A tryptophan near the end of the target chain sits among helices lined with leucines, tyrosines and charged side chains. The target is a phage protein of the HK97 gp10 family from Lentilactobacillus, possibly just one domain of it, and the binder is an 82-residue helical minibinder. All structures and binding effects here are computed, not measured, and may be mistaken.

Target: MVSMAEQLDDYLAKIKRLVPNRAERTIITKAGADVLQKKLADETKRLHYSNRIATGNDPHLADSVLVSSKNVDGDVDGTATVGWVKKKAVIARWLNDGTVYIVGDHFVEKTREETRSDILKAEYIKWKDLGH

Starting binder: MEEEEEDDEEDEEKRRLIREIKRILRQFERFFAGMPFAAPDDEEFRKKYGAFGASLEDMMNNLDDLSDEELLRLFDELKAQM

Here is the predicted structure of the unmutated complex.
């Protein structure tokens, strides 16, 4: 008969085998975030691109999509975000939500939803590659 | 016959710890919530996910049978995984 202590050890072993730790979660969520970054850049170029000559101080919005694995405190916590630096984030928000002069098209949320399946596939592939 | 207040307090503390353990376990389950749809052809993953779910349900139903020391050990190990 298996003791309760052995049963607990078996459950913990199953959890550790399947559930990624913080470092592994960071790798996994980064993989999904990279997929979203590419799709969001493509959609931004399709919907909100101009023919202006971009400068180093004022790049096109579509070329400015970033991935970060750090939270607001600068810590790596197993999450990832996709977005823009502050100045560009304001412009993206105007286009997405709208202003009194702009009808918002909500392209950021639509892109996230349309990309959800591909994000999950990338995360699943990385989860397997880590040995899970 | 009335029970001592000390027994009720210990039961409440144990139930509180069990609730926290269940909360963490459900968070782990949520990490996988979308993955079965992303990998419909991966039978090895489906077996692992199904076995994990069954083990989780069994563990949740038997937490009351664990000693305080076993519950604290489980809680500490789960927090370390988070």
């Amino acid at each position: 008969m298996v003791s309760m202590a052995e049963q607990l050890d078996d459950y913990l072993a199953k959890i550790k085998r399947l559930v990624p730790n913080r470092a592994e979660r960071t790798i996994i969520t980064k993989a999904g975030a990279d997929v979203l970054q590419k799709k969001l850049a493509d959609e931004t170029k399709r919907l909100h691109y101009s023919n202006r000559i971009a400068t180093g101080n004022d790049p096109h919005l579509a070329d400015s999509v970033l991935v970060s694995s750090k939270n607001v405190d600068g810590d790596v916590d197993g999450t990832a975000t996709v977005g823009w630096v502050k100045k560009k984030a304001v412009i993206a928000r105007w286009l997405n939500d709208g202003t009194v002069y702009i009808v918002g098209d909500h392209f950021v949320e639509k892109t996230r939803e349309e990309t959800r399946s591909d994000i999950l596939k990338a995360e699943y592939i990385k989860w397997k590659d880590l040995g899970h | 016959m009335e029970e001592e207040e000390e027994d009720d307090e210990e039961d409440e503390e144990k139930r509180r710890l069990i609730r926290e353990i269940k909360r963490i376990l459900r968070q782990f389950e949520r990490f996988f919530a979308g993955m079965p749809f992303a990998a419909p052809d991966d039978e090895e993953f489906r077996k692992k996910y199904g076995a994990f779910g069954a083990s989780l349900e069994d563990m949740m139903n038997n937490l009351d049978d664990l000693s305080d020391e076993e519950l604290l050990r489980l809680f500490d190990e789960l927090k370390a995984q988070m």

Every swap is made in the binder, and each mutant is compared with the baseline, the best design so far.

Q: Binder Phe45, in helix 2, packs against the target's Tyr124 and Trp127. How does Phe45Leu affect predicted binding?

A: It weakens. Leucine still reaches both rings, but probably covers them less well than a flat aromatic side chain.

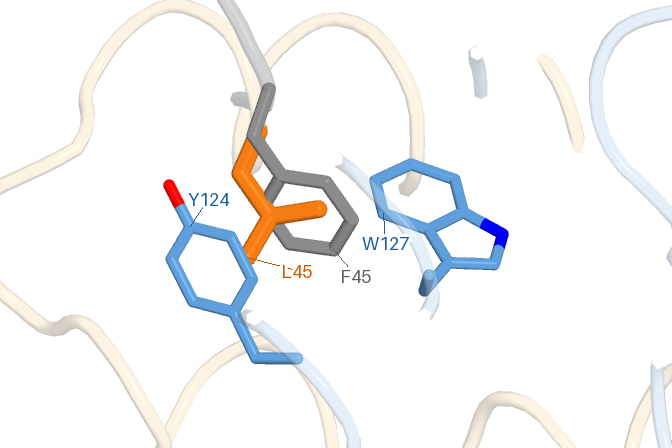
Phe45Leu beside Tyr124 and Trp127, with the old side chain gray, the new one orange and target residues blue. The close-ups each come from a single predicted structure, whose polar contacts are dashed; only those that persist from model to model count as bonds in the text.

Q: Phe32 in helix 1 touches the target's Leu18, Val19 and Trp127, while loop residues Ala38 and Leu66 touch its Leu120/Lys121 and Met4, respectively. Would Phe32Tyr, Ala38Gln and Leu66Arg make the modelled complex more or less stable?

A: Less stable, with no reliable binding arrangement to inspect. All three add polarity at nonpolar contacts, a plausible cost that can't be pinned on any one swap.

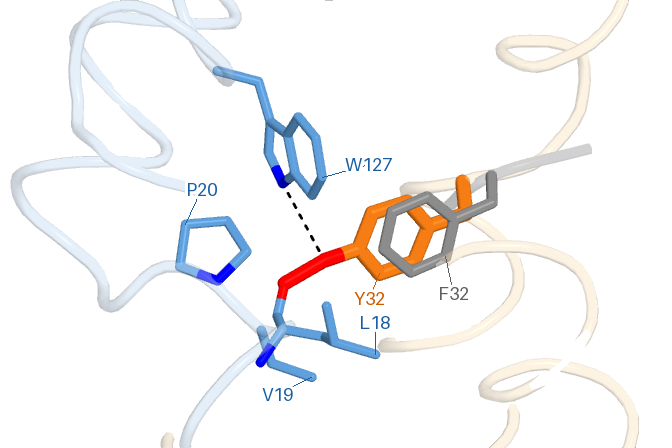
Phe32Tyr with target Leu18, Val19, Pro20 and Trp127.

Q: Arg73, in helix 3, rests on the target's Leu8 and forms a salt bridge with its Asp9. Is Arg73Lys predicted to gain affinity?

A: No, affinity is about unchanged. Lysine keeps both contacts, so either positive side chain seems to serve.

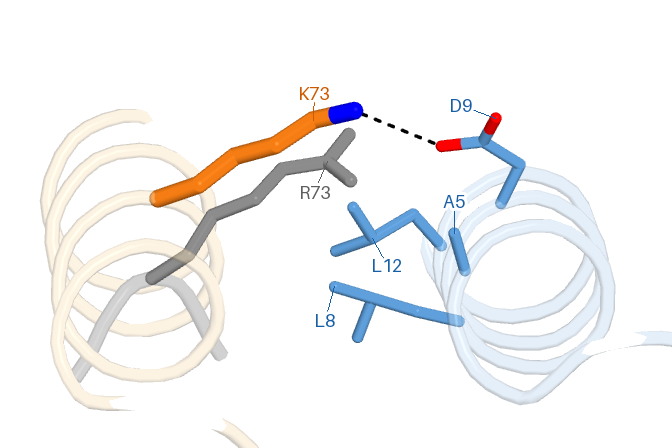
Arg73Lys near target Leu8 and Asp9.

Q: Loop residue Phe37 has no consistent contact with the target. What does Phe37Glu do to predicted binding?

A: It improves, and this mutant becomes the baseline. Glutamate makes no lasting contact either, and the binder's Arg73 and Leu78 lose some packing, so the contacts don't explain the gain.

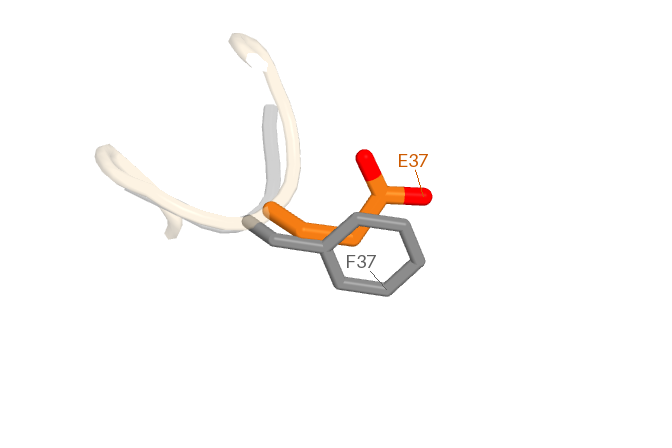
Phe37Glu, with no target residue close enough to draw.

Q: Gln81, in helix 3, packs on the target's Val19 and hydrogen-bonds to its backbone, while its own backbone bonds to target Arg25. Would Gln81Ser stabilize the modelled complex?

A: No, it is less stable. Only the Arg25 bond survives, and serine is probably too short to reach Val19.

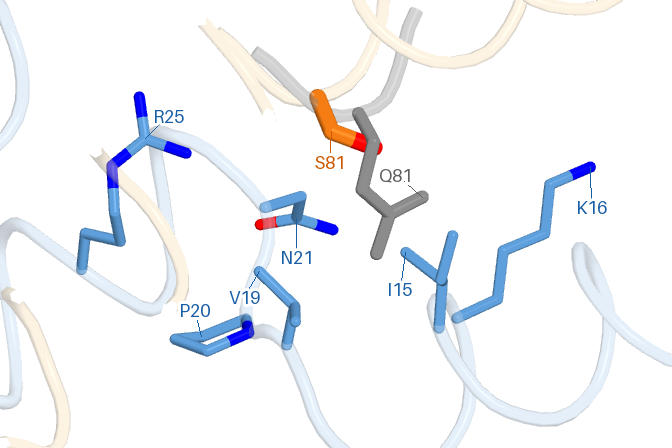
Gln81Ser near target Val19 and Arg25.

Q: Loop residue Gly34 grazes the target's Arg116 and Leu120. In helix 2, Phe52 covers target Leu18 and Val19, and Met59 meets target Tyr11. Do Gly34Asp, Phe52Ala and Met59Phe raise predicted affinity?

A: No, they reduce it sharply. Asp34 forms a salt bridge with Arg116 and Phe59 adds Leu8, but Ala52 loses Val19. Removing a large ring from this hydrophobic patch is a likely cost, though that swap isn't tested alone.

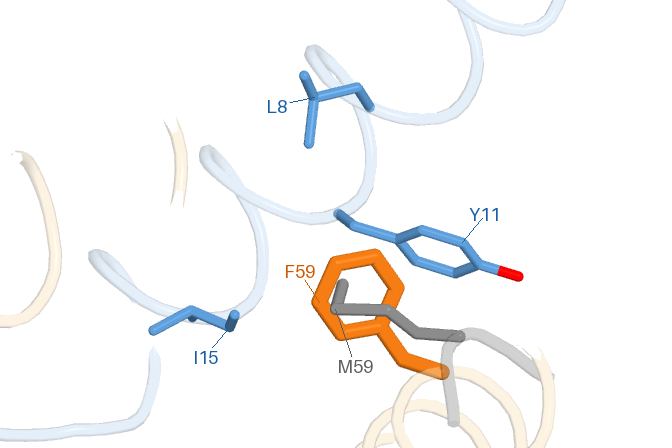
Met59Phe with target Leu8, Tyr11 and Ile15.

Q: Tyr49, in helix 2, makes no stable target contact. Gln81 meets the target's Val19, and the backbones of Gln81 and the terminal Met82 bond to its Arg25. How does predicted binding respond to Tyr49Phe, Gln81Leu and Met82Gln?

A: It strengthens, and all three join the baseline. Leu81 gives up the hydrogen bond to Val19 but packs against Lys16, Val19 and Asn21, and binder Leu78 regains target Ile15. Both Arg25 bonds persist, and Phe49 stays out of contact. Broader packing may be the reason, but the credit belongs to the set.

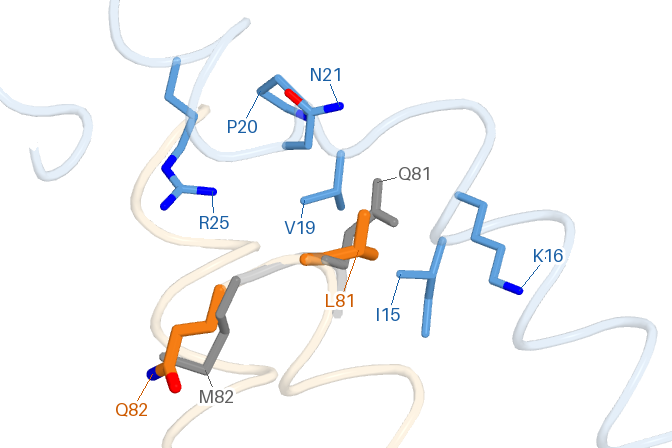
Gln81Leu and Met82Gln near target Lys16, Val19, Asn21 and Arg25.

Q: Arg16, in helix 1, has no regular target partner. In helix 3, Glu70 touches the target's Leu8 and Arg73 pairs with its Asp9. Would Arg16Glu, Glu70Asp and Arg73Lys change the complex's predicted stability?

A: It is about equally stable, so the baseline stays. Both contacts survive the like-for-like swaps, and the charge reversal falls outside the interface.

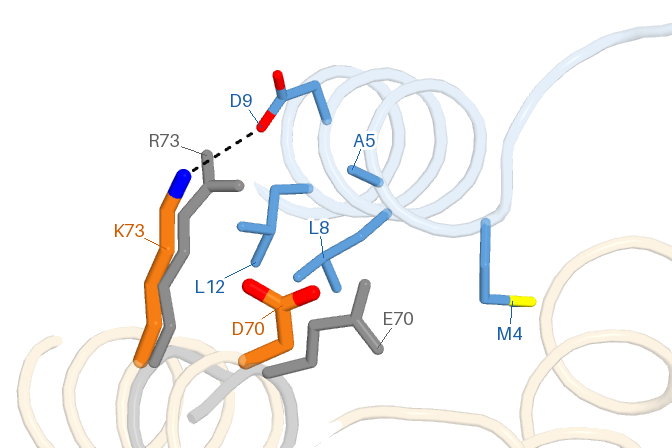
Arg73Lys and Glu70Asp near target Leu8 and Asp9.

Q: In the present baseline, Arg73 contacts only the target's Asp9. Does Arg73Lys alone improve predicted affinity here?

A: No, it is essentially unchanged. Lysine again preserves the salt bridge.

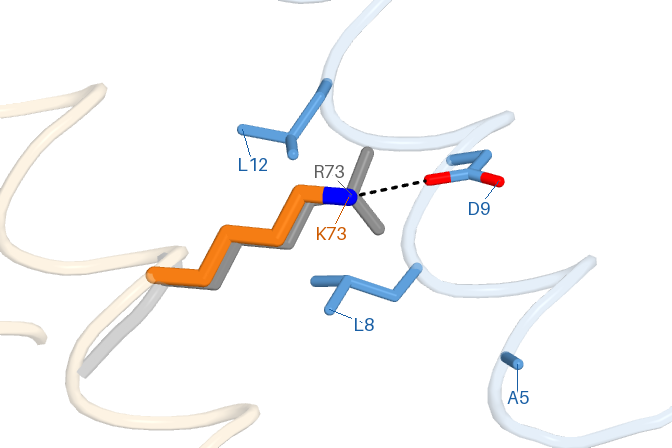
Arg73Lys opposite target Asp9.

Q: Gly34 only brushes the target's Arg116 and Leu120. How does Gly34Asp by itself affect predicted binding?

A: It weakens. Aspartate packs on both residues, and it and binder Glu37 each form a salt bridge with Arg116. However, binder Phe31 loses target Ile28, and binder Ser55 loses its packing on target Tyr11. The loop may need glycine's flexibility more than it needs exposed charge pairs.

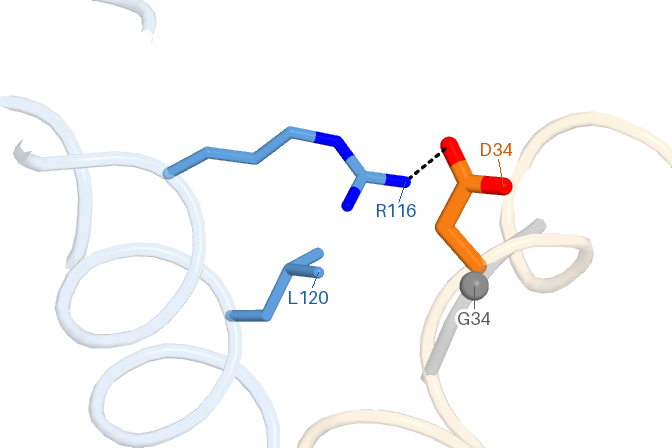
Gly34Asp with target Arg116 and Leu120.

Q: Glu70 leans on the target's Leu8. With Glu70Asp alone, would the modelled complex be more or less stable?

A: About equally stable, and the swap isn't kept. The shorter acid still reaches Leu8, suggesting that length matters little here.

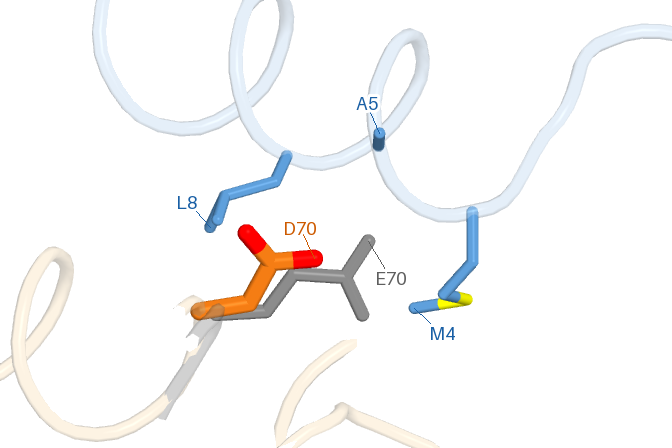
Glu70Asp near target Met4, Ala5 and Leu8.

Q: Phe45 lies against the target's Tyr124 and Trp127. Is Phe45Pro a predicted gain in affinity?

A: No, affinity falls steeply. Proline keeps Tyr124 but loses Trp127, and binder Phe31 and Met35 each drop a contact. Like leucine it lacks an aromatic face, and it may also distort helix 2.

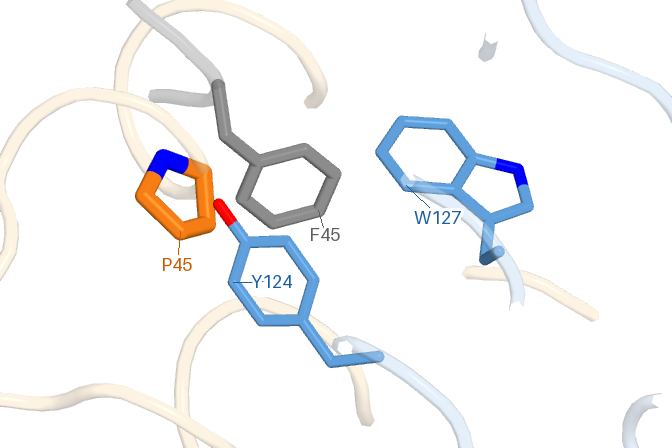
Phe45Pro with target Tyr124 and Trp127.

Q: Leu56, in helix 2, packs on the target's Ile15. What happens to predicted binding with Leu56Thr?

A: It improves, giving a new baseline. Threonine packs on and hydrogen-bonds to target Tyr11, which loses its bond to binder Asp58. Binder Leu25 also gains Tyr11 and Met59 gains Leu8, while Phe28 and Lys48 shed some packing. A small side chain with both a methyl and a hydroxyl probably accommodates the tyrosine better.

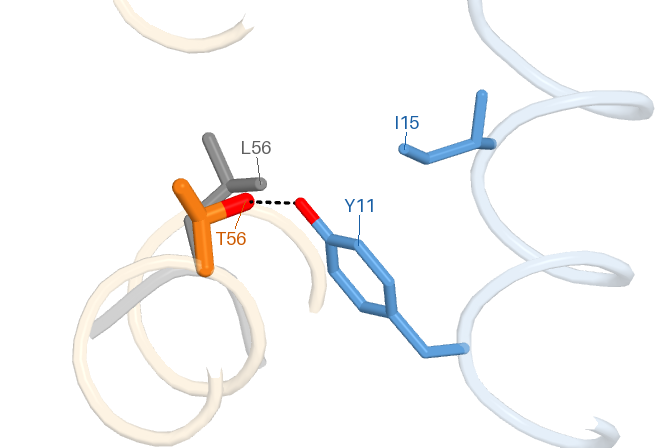
Leu56Thr with target Tyr11 and Ile15.

Q: Ala51, in helix 2, just reaches the target's Lys14. Would Ala51Ser make the modelled complex more stable?

A: Stability is about the same, and the baseline stands. Serine adds a hydrogen bond to Lys14, which may merely replace one with water.

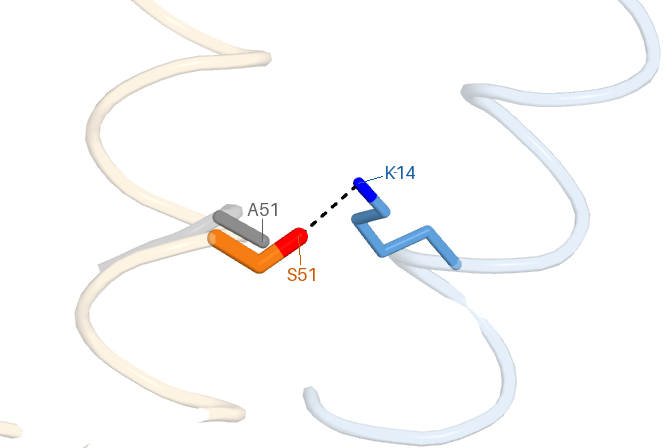
Ala51Ser beside target Lys14.

Q: Phe28, in helix 1, touches the target's Val19, Gly34 skims its Arg116 and Leu120, and Asn61 in helix 2 has no steady partner. Do Phe28His, Gly34Asp and Asn61Asp increase predicted affinity?

A: No, they lower it. His28 keeps Val19, Asp61 stays out of contact, and Asp34 again pairs with Arg116. Gly34Asp is unfavorable alone in an earlier baseline, so it may contribute, as may the more polar ring at 28.

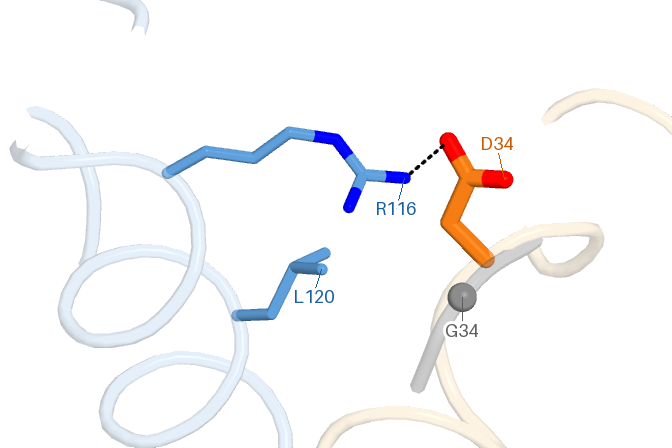
Gly34Asp near target Arg116 and Leu120.

Q: Phe28 meets the target's Val19, and loop residue Ala33 lightly touches its Arg116 and Leu120. Leu81 packs on target Val19 and Asn21, with a backbone bond to Arg25. How do Phe28Trp, Ala33His and Leu81Phe affect predicted binding?

A: It weakens greatly. Trp28 and Phe81 both add Ile15, His33 remains marginal, and binder Phe32 trades target Leu18 for Pro20. Two enlarged side chains may crowd the same patch, though no single swap can be blamed.

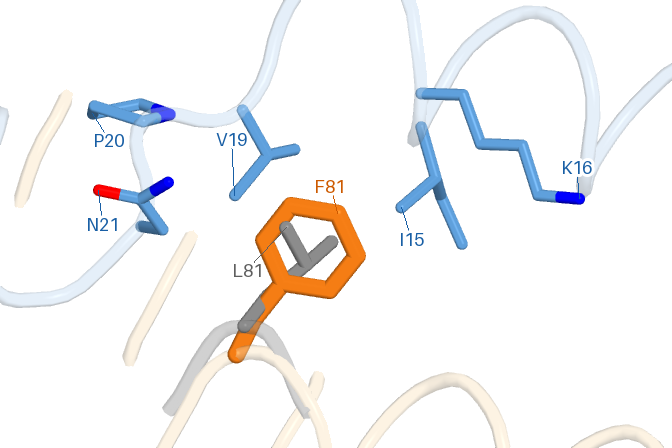
Leu81Phe with target Ile15, Val19 and Asn21.

The best design carries Phe37Glu, Tyr49Phe, Leu56Thr, Gln81Leu and Met82Gln. It is predicted to bind far better than the start, with a confidently modelled interface.

Final binder: MEEEEEDDEEDEEKRRLIREIKRILRQFERFFAGMPEAAPDDEEFRKKFGAFGASTEDMMNNLDDLSDEELLRLFDELKALQ

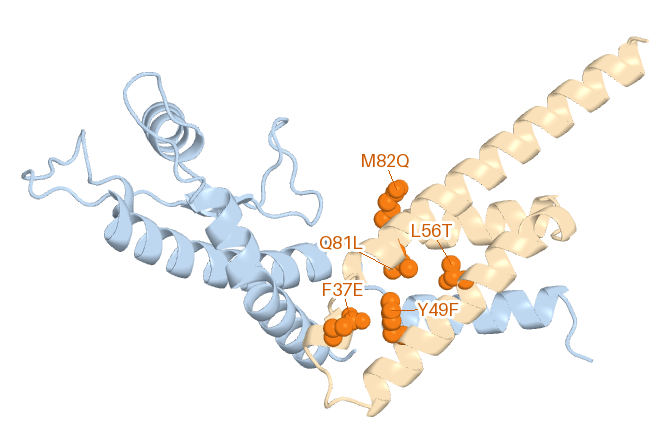
The final complex, with the target pale blue, the binder pale orange and side chains that differ from the start as orange spheres.

The predictions favor a hydrophobic center, with binder phenylalanines at 28, 31, 32 and 52 covering the target's stretch from Ile15 to Pro20. The clearest case for an aromatic ring is Phe45, against target Tyr124 and Trp127, where binder Asp42 also bonds to Tyr124 and Lys128. Position 56 favors threonine, which packs on and hydrogen-bonds to target Tyr11. Position 81 appears to want a medium-sized side chain such as leucine that reaches target Val19, while the binder's terminal backbone holds target Arg25.

Away from the center, the predictions prefer glutamate to phenylalanine at 37, and accept either acid at 70 and either arginine or lysine at 73. They argue against aspartate in place of Gly34, serine at 81, and leucine or proline at 45. Shrinking, enlarging or adding polarity to the central rings also looks risky, though that evidence comes only from combined swaps. An extra salt bridge or hydrogen bond at the rim is no guarantee of better predicted binding.